# Side-chain replacements in a minibinder against a MaoC-like protein

The target was a MaoC-like domain-containing protein from Alphaproteobacteria.

Target sequence: MSDPIKVGDKLPESVIGPFDAPSLARYAEVSGDANPLHLDDAVAAAIGLAAPPVHGMKLLAAFEPMLRAWRGDLVIASIAGKFVQPILRGETVRLSGRVLRATENEIFVRLVAYGAARAPGIVGEATLRPGPAT

Starting binder sequence: MVEVIFEAEVELPNPLPLAFLGGSNPHSNGSPFGANEITIEQLSPKTWVVKFELENEKDAKKVKKEVKKHIKKNKVIQELLKELKAKYKVYIKG

Predicted complex (target, then binder):
Amino acid sequence: MSDPIKVGDKLPESVIGPFDAPSLARYAEVSGDANPLHLDDAVAAAIGLAAPPVHGMKLLAAFEPMLRAWRGDLVIASIAGKFVQPILRGETVRLSGRVLRATENEIFVRLVAYGAARAPGIVGEATLRPGPAT
Amino acid sequence: MVEVIFEAEVELPNPLPLAFLGGSNPHSNGSPFGANEITIEQLSPKTWVVKFELENEKDAKKVKKEVKKHIKKNKVIQELLKELKAKYKVYIKG
């Protein structure tokens, strides 16, 4: 049995990216999200961005490996995120989390994905529960 | 606030496959379909949802159509639905 989880616990920080143009193109192909905003520098520049933004769902999904590395024995029942600022191609992304509630049946964590200069791009949450006997 | 909901009858060990249910909009924040918040949630052992929170019903009606269209061209979601023989629906709540 793993150590008890308590309110205030910090999750191990996860560092991902920076993402390059080929990686965004591969994500676009797999996901079906081929919006040129994420792929074409001129399109991104036309709306004031220094580079194409990384797909928001790609970033949201990245919390799952962080959560599983932290407590792979728990089931992730939900992940949610608010998209507050773009994180751009070429930026290093830092994923962080902190436990806000911990009960016998539920762990609730706050999640943040930071872009360059530690500016938050996604502010989110996850709910984890005990898994079936594994 | 109003939500567009993709609801599927599937058993999944984790939310990752459903995170591929995304599209983009022209807004600079990279948000799927322009949603303020996205939630991937297990409602029951055999039911998962992806919720797209939107400002109003007009936006939700537009996004509902776009989500349905996007599901058909999303390789990961299509393979998941086919492999698990999953039924799904897309609707507006709120």

All structures and outcomes here were predicted by computer, and none was checked by experiment.

## Variant 1: L18Y

L18Y was expected to leave the complex with the target about as strong as before. In the binder's first helix, Leu18 had only grazed target Met57, and the larger Tyr18 only grazed target Tyr27. Nearby, binder Asn14 and Pro15 lost contact with target Glu64, and Pro15 also left target Ile79. The aromatic ring apparently found little to rest against, and the starting sequence remained the working design.

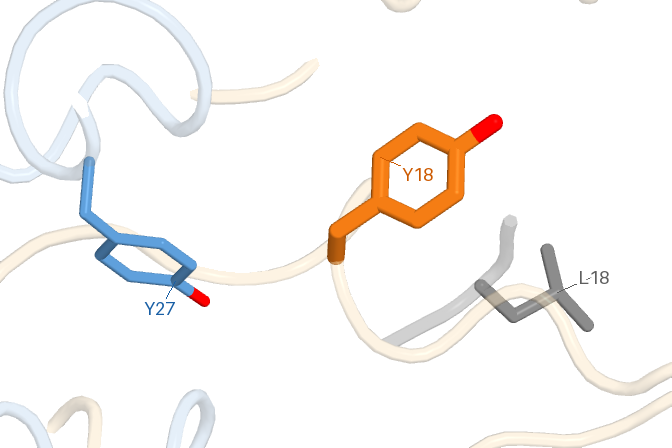
L18Y near target Tyr27, with the old binder laid onto the new pose, the old side chain gray, the new one orange and the target residue blue. The close-ups each come from a single predicted structure, whose polar contacts are dashed; a bond that most other predictions lack is treated as absent in the text.

## Variant 2: F20Y

The F20Y variant of the binder roughly kept its predicted affinity. Phe20, also in the first helix, had lain against target Tyr27, Val30 and Ser31. Tyrosine retained Tyr27 and Val30, while binder Ser24 gained a backbone hydrogen bond to target Asn35. The shared ring probably did the useful work, since the added hydroxyl found no hydrogen-bond partner on the target. Phe20 stayed.

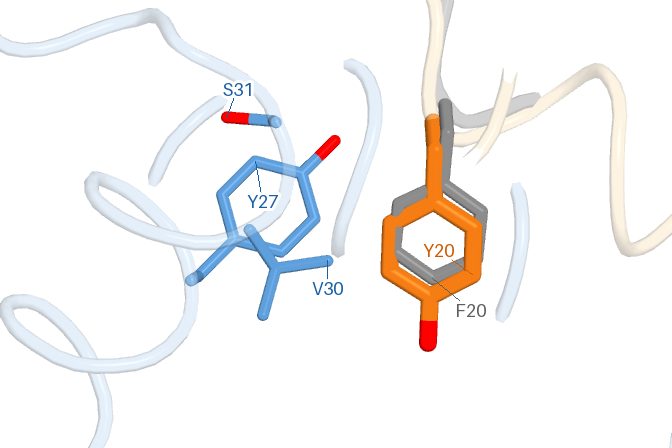
F20Y beside target Tyr27, Val30 and Ser31.

## Variant 3: I38V

When the binder took on I38V, the result was an improvement in predicted binding. Ile38, in the binder's second strand, had nestled against target Met57, Leu60 and Phe83, with a hydrogen bond between its backbone and that of target Gly81. Valine preserved all of this. Elsewhere, binder Ser24 gained hydrogen bonds to target Asn35 and His38, and binder Asn29 met target Pro86.

Valine keeps the branched shape that suits a strand but is one carbon smaller, which may have let the neighboring loop settle closer to the target. This variant became the working design.

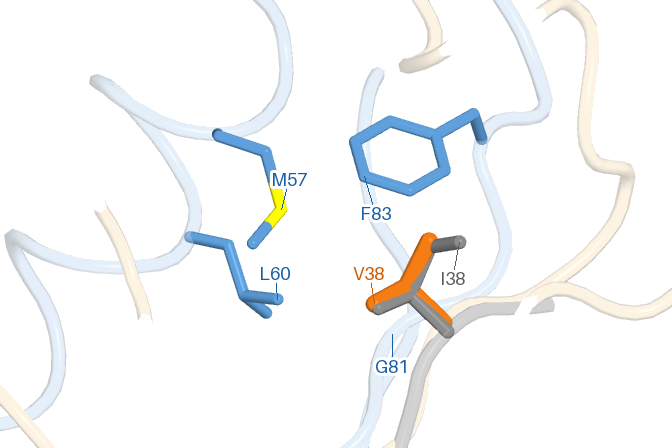
I38V among target Met57, Leu60, Gly81 and Phe83.

## Variant 4: F20W

F20W was worth a look, because it hardly moved predicted binding despite its size. In the working design, binder Phe20 touched target Tyr27 and Val30. Tryptophan reached target Ser31 as well, but binder Asn74 stopped resting against that residue. Together with the tyrosine result, this suggested a patch that accepted different aromatic rings without rewarding extra bulk. The replacement was not kept.

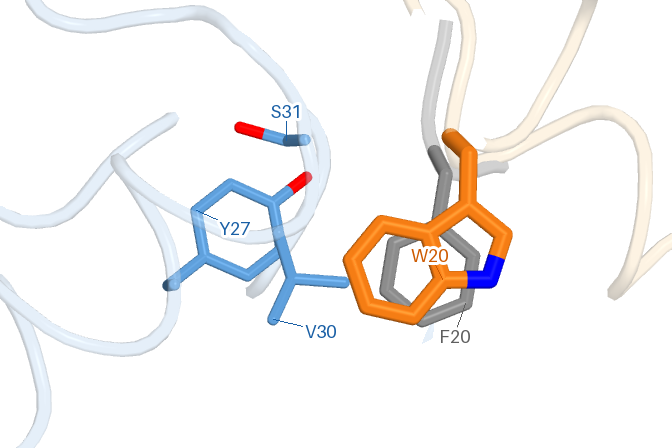
F20W with target Tyr27, Val30 and Ser31.

## Variant 5: P26V

Once P26V was introduced, the binder was predicted to be neither tighter nor weaker. Pro26, in a binder loop, had brushed target Asn35 and Ile47, and valine brushed only Asn35. Binder Ser24 lost its hydrogen bonding to target Asp33 and its close fit against Asn35. Removing proline's ring frees the backbone, which could explain the shift, though the loop seemed to tolerate it. The working design retained proline.

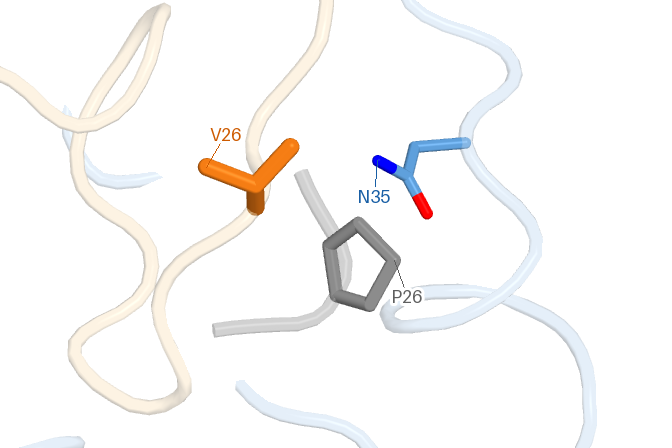
P26V near target Asn35.

## Variant 6: N74S

N74S was expected to strengthen the complex with the target. Asn74, in the loop before the binder's third helix, had leaned on target Ser31 and hydrogen-bonded to its backbone. Serine kept the contact but gave up the bond. Meanwhile, binder Leu16 met target Ala61, and binder Ala19 and Gly23 gained backbone hydrogen bonds to target Tyr27 and Asp33, respectively.

The shorter side chain may have allowed the first helix and the following loop to seat better, outweighing the local loss. N74S joined I38V in the working design.

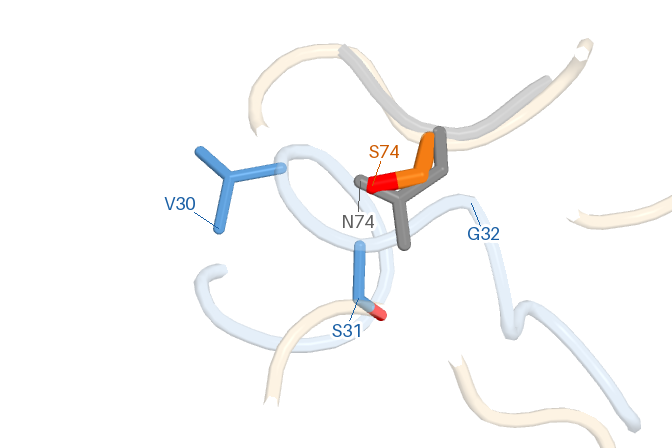
N74S beside target Val30, Ser31 and Gly32.

## Variant 7: I40L

The I40L variant held about the same modelled affinity. Both isoleucine and leucine at this position in the binder's second strand formed a main-chain hydrogen bond with target Ile79, an interaction that needs no particular side chain. Binder Trp48 gained contact with target Ala77, while binder Asn14, Pro15 and Leu16 lost interactions with target Glu64. These changes may have offset one another, and Ile40 stayed.

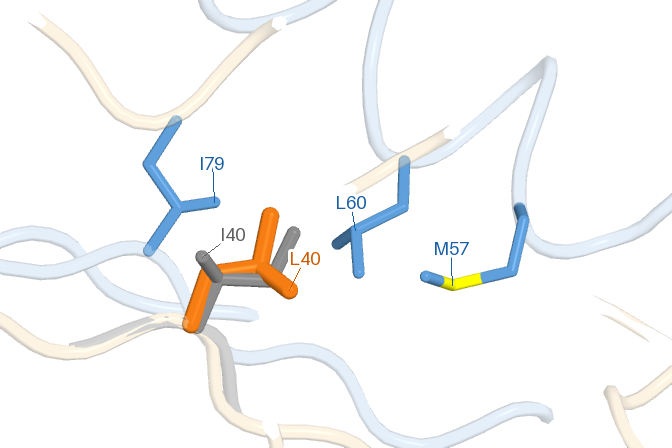
I40L with target Met57, Leu60 and Ile79.

## Variant 8: E37R

Giving the binder E37R produced no appreciable change in computed binding. Glu37, in the second strand, had rested against target Gly81 and Lys82, close to the like charge of target Glu125. Arginine formed a salt bridge with Glu125 but lost the earlier contacts. Better charge pairing was perhaps balanced by that loss, or by bringing a positive charge near Lys82. The replacement was set aside.

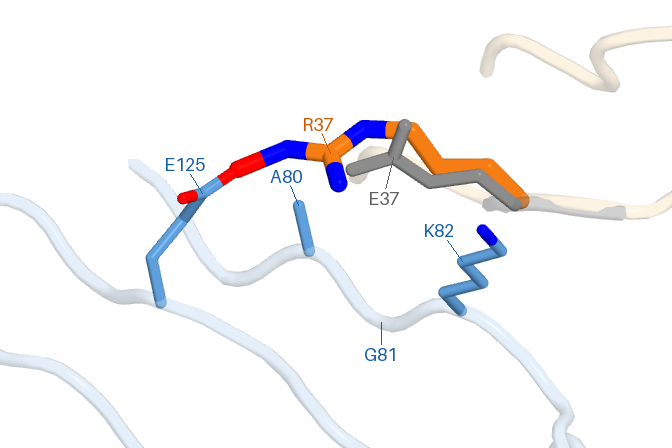
E37R among target Ala80, Gly81, Lys82 and Glu125.

## Variant 9: N29M

N29M was instructive, because it left predicted binding about where it was. Binder loop residue Asn29 had touched target Pro86, and methionine extended to target Ile47 and Leu49 as well. A long nonpolar side chain suits such neighbors, so the contacts alone did not explain the lack of benefit. The working design kept Asn29.

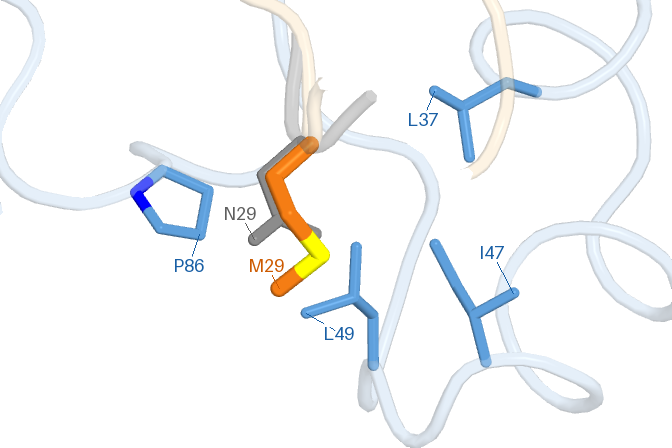
N29M with target Leu37, Ile47, Leu49 and Pro86.

## Variant 10: P26D

With P26D in place, the modelled binder became neither tighter nor weaker. Binder Pro26 had only skimmed target Asn35, Leu37 and Ile47. Aspartate lay against target His38 and hydrogen-bonded to it, but also approached the negative charge of target Asp33.

Binder Asn29 gained interactions with target Phe83 and Gln85, whereas binder Ser24 lost its hold on target Asp33 and Asn35. The loop appeared to exchange interactions of similar value, and P26D was not carried forward.

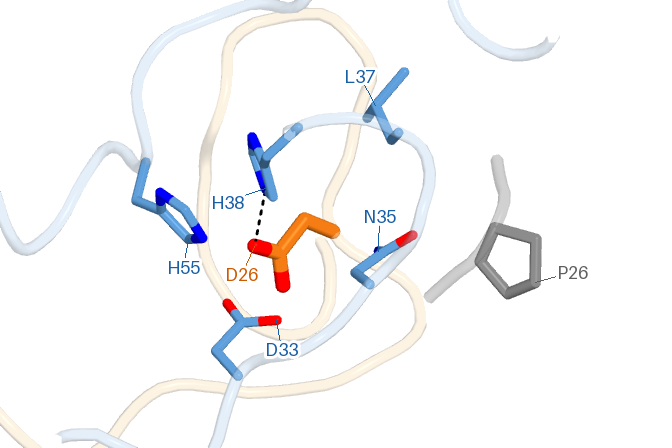
P26D with target Asp33, Asn35, Leu37, His38 and His55, the old binder superimposed on the new pose.

## Variant 11: P26K

P26K was expected to leave the strength of the complex essentially unchanged. Where binder Pro26 had lightly touched target Asn35, Leu37 and Ile47, lysine made no lasting contact, and binder Ser24 fitted less closely against target His38. That valine, aspartate and lysine all fared alike suggested that little depended on this side chain. Proline stayed in the working design.

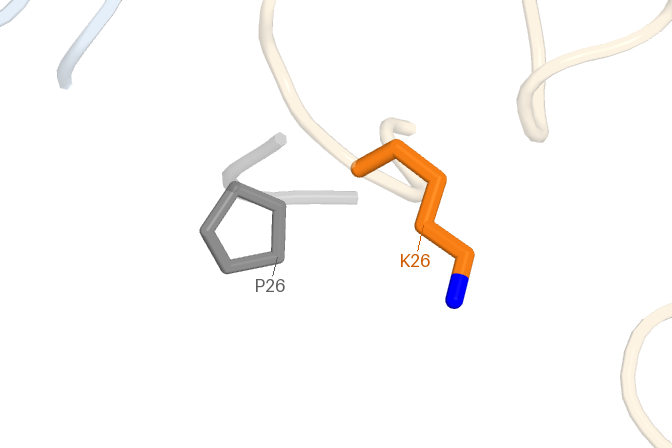
P26K with the old binder laid onto the new pose and no target residue near enough to draw.

## Variant 12: P32W

The P32W variant of the binder lost predicted affinity. Its loop residue Pro32 had sat against target Met57 and Phe83. Tryptophan kept these and added target Gly56, Gly81, Lys82 and Ile122. However, the main-chain hydrogen bond between binder Gly30 and target Gly56 disappeared, and binder Ser24 lost interactions with target Asp33 and His38 while gaining a hydrogen bond to Asn35.

The bulky ring probably displaced a loop that proline had helped to shape, at a cost the wider contact did not repay. Pro32 was retained.

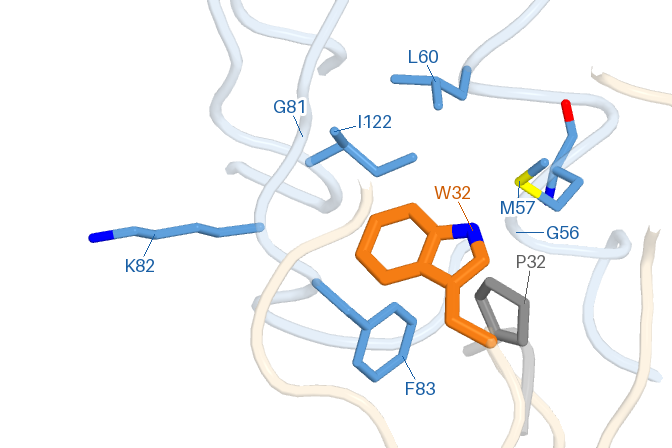
P32W among target Gly56, Met57, Leu60, Gly81, Lys82, Phe83 and Ile122.

## Variant 13: P26I

When the binder took on P26I, the result was no real change in predicted binding. Isoleucine exchanged proline's glancing contacts with target Asn35, Leu37 and Ile47 for a firmer one with target Val43. This nonpolar pairing was chemically reasonable, but the loop position seemed too peripheral for it to matter. The working design did not change.

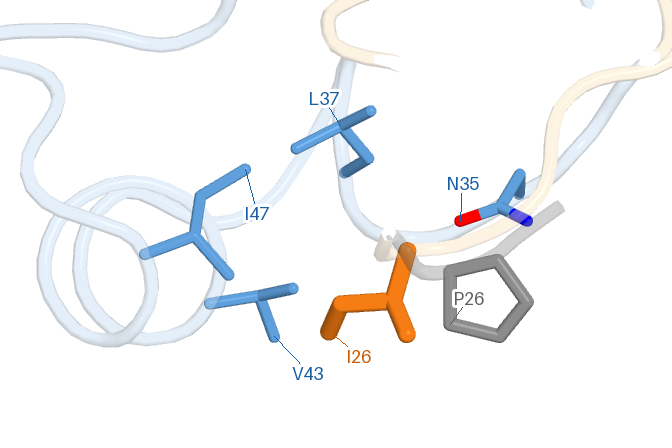
P26I near target Asn35, Leu37, Val43 and Ile47.

## Variant 14: W48H

W48H deserved a look, because it severely impaired predicted binding. Trp48, in the binder's third strand, had made only slight contact with target Ile76 and Ala77, and histidine made none that persisted. Binder Asn14 and Pro15 lost target Glu64, and Pro15 also lost target Ile76, although binder Leu16, Ala19 and Asn29 gained interactions with target Ile79, Met57 and Phe83, respectively.

Tryptophan's direct contacts hardly explained so large a drop. Its broad ring may have supported the start of the first helix in a way that the smaller, more polar histidine could not. Trp48 stayed.

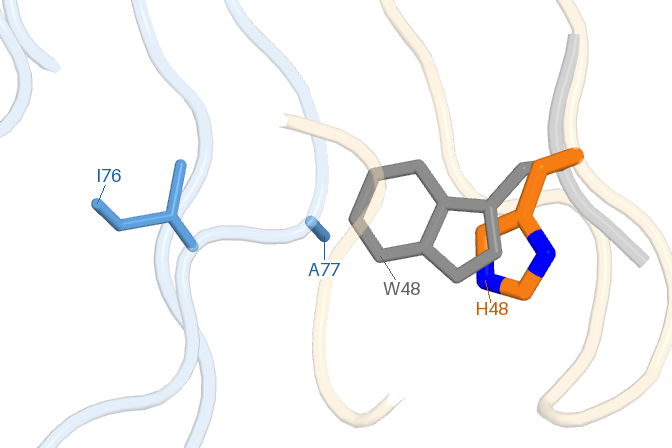
W48H beside target Ile76 and Ala77.

## Variant 15: S31H

Once S31H was introduced, the binder was computed to hold the target about as tightly as before. The binder's own Ser31, in a loop, had rested against target Phe83, and histidine did the same, while binder Pro32 gained contact with target Gly56. The larger side chain reached no new partner, which may be why it brought no advantage. It was not adopted.

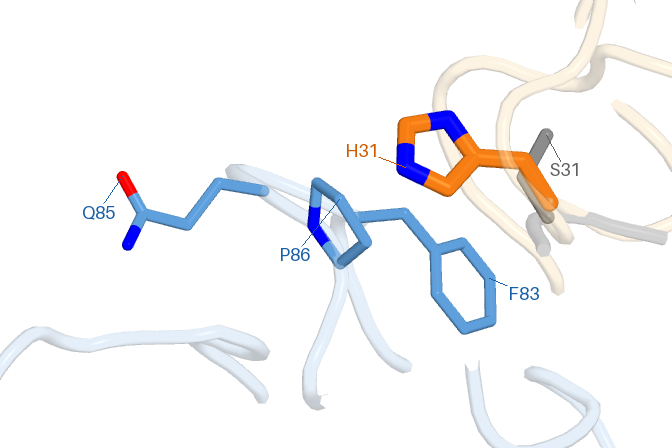
S31H with target Phe83, Gln85 and Pro86.

## Variant 16: K73H

K73H was expected to weaken the complex with the target. Lys73, at the end of the binder's second helix, had grazed target Ser31 and Gly32, and histidine grazed only Gly32. Binder His70 gained interactions with those target residues, but binder Ser74 left target Ser31. The backbone hydrogen bonds from binder Ala19 and Gly23 to target Tyr27 and Asp33 also vanished.

Those bonds had arrived with N74S, so histidine may have undone the seating that serine allowed. The working design kept Lys73.

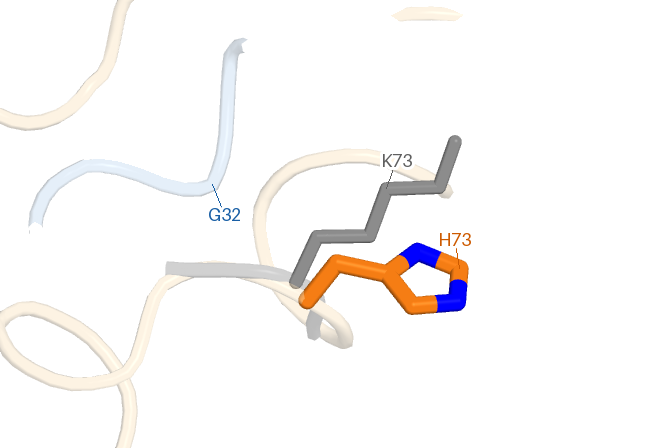
K73H near target Gly32.

## The final design and what the predictions favored

The best design carried I38V/N74S and was predicted to bind far better than the start, with a confidently modelled interface.

Final binder sequence: MVEVIFEAEVELPNPLPLAFLGGSNPHSNGSPFGANEVTIEQLSPKTWVVKFELENEKDAKKVKKEVKKHIKKSKVIQELLKELKAKYKVYIKG

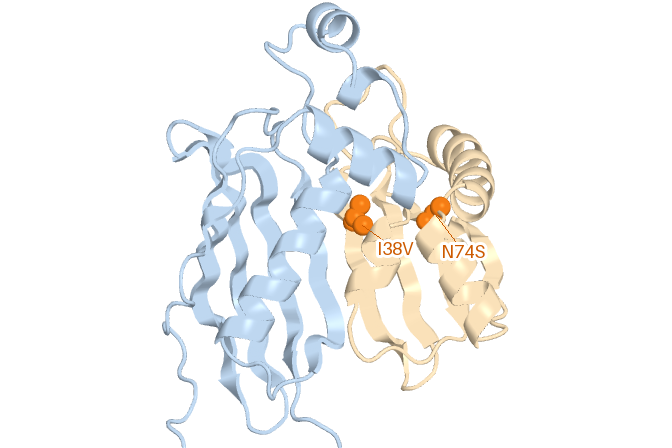
The whole final complex, with the target pale blue, the binder pale orange and the I38V/N74S side chains as orange spheres.

The predictions favored a binder whose second strand paired with the target's backbone, joining binder Asn36, Val38, Ile40 and Gln42 to target Phe83, Gly81, Ile79 and Ala77. Binder Pro15, Leu16, Ala19 and Phe20 supplied mostly nonpolar contacts from the first helix. Binder Gly23, Ser24 and Gly30 added hydrogen bonds from the loop, and binder Lys75 formed a salt bridge with target Glu29.

Within that arrangement, the preferred binder side chains were compact: valine at 38 against target Met57, Leu60 and Phe83, serine at 74 beside target Ser31, and proline at 32. Position 20 accepted each aromatic ring tried, and position 26 tolerated nonpolar or charged residues. Neither a salt bridge at 37 nor more nonpolar contact at 29 improved predicted binding.

The replacements to avoid were bulky tryptophan at 32 and histidine in place of Lys73 or, above all, Trp48, even though the latter two residues scarcely reached the target. Overall, the predictions appeared to favor side chains that let the whole binder seat well over those that merely added local contact.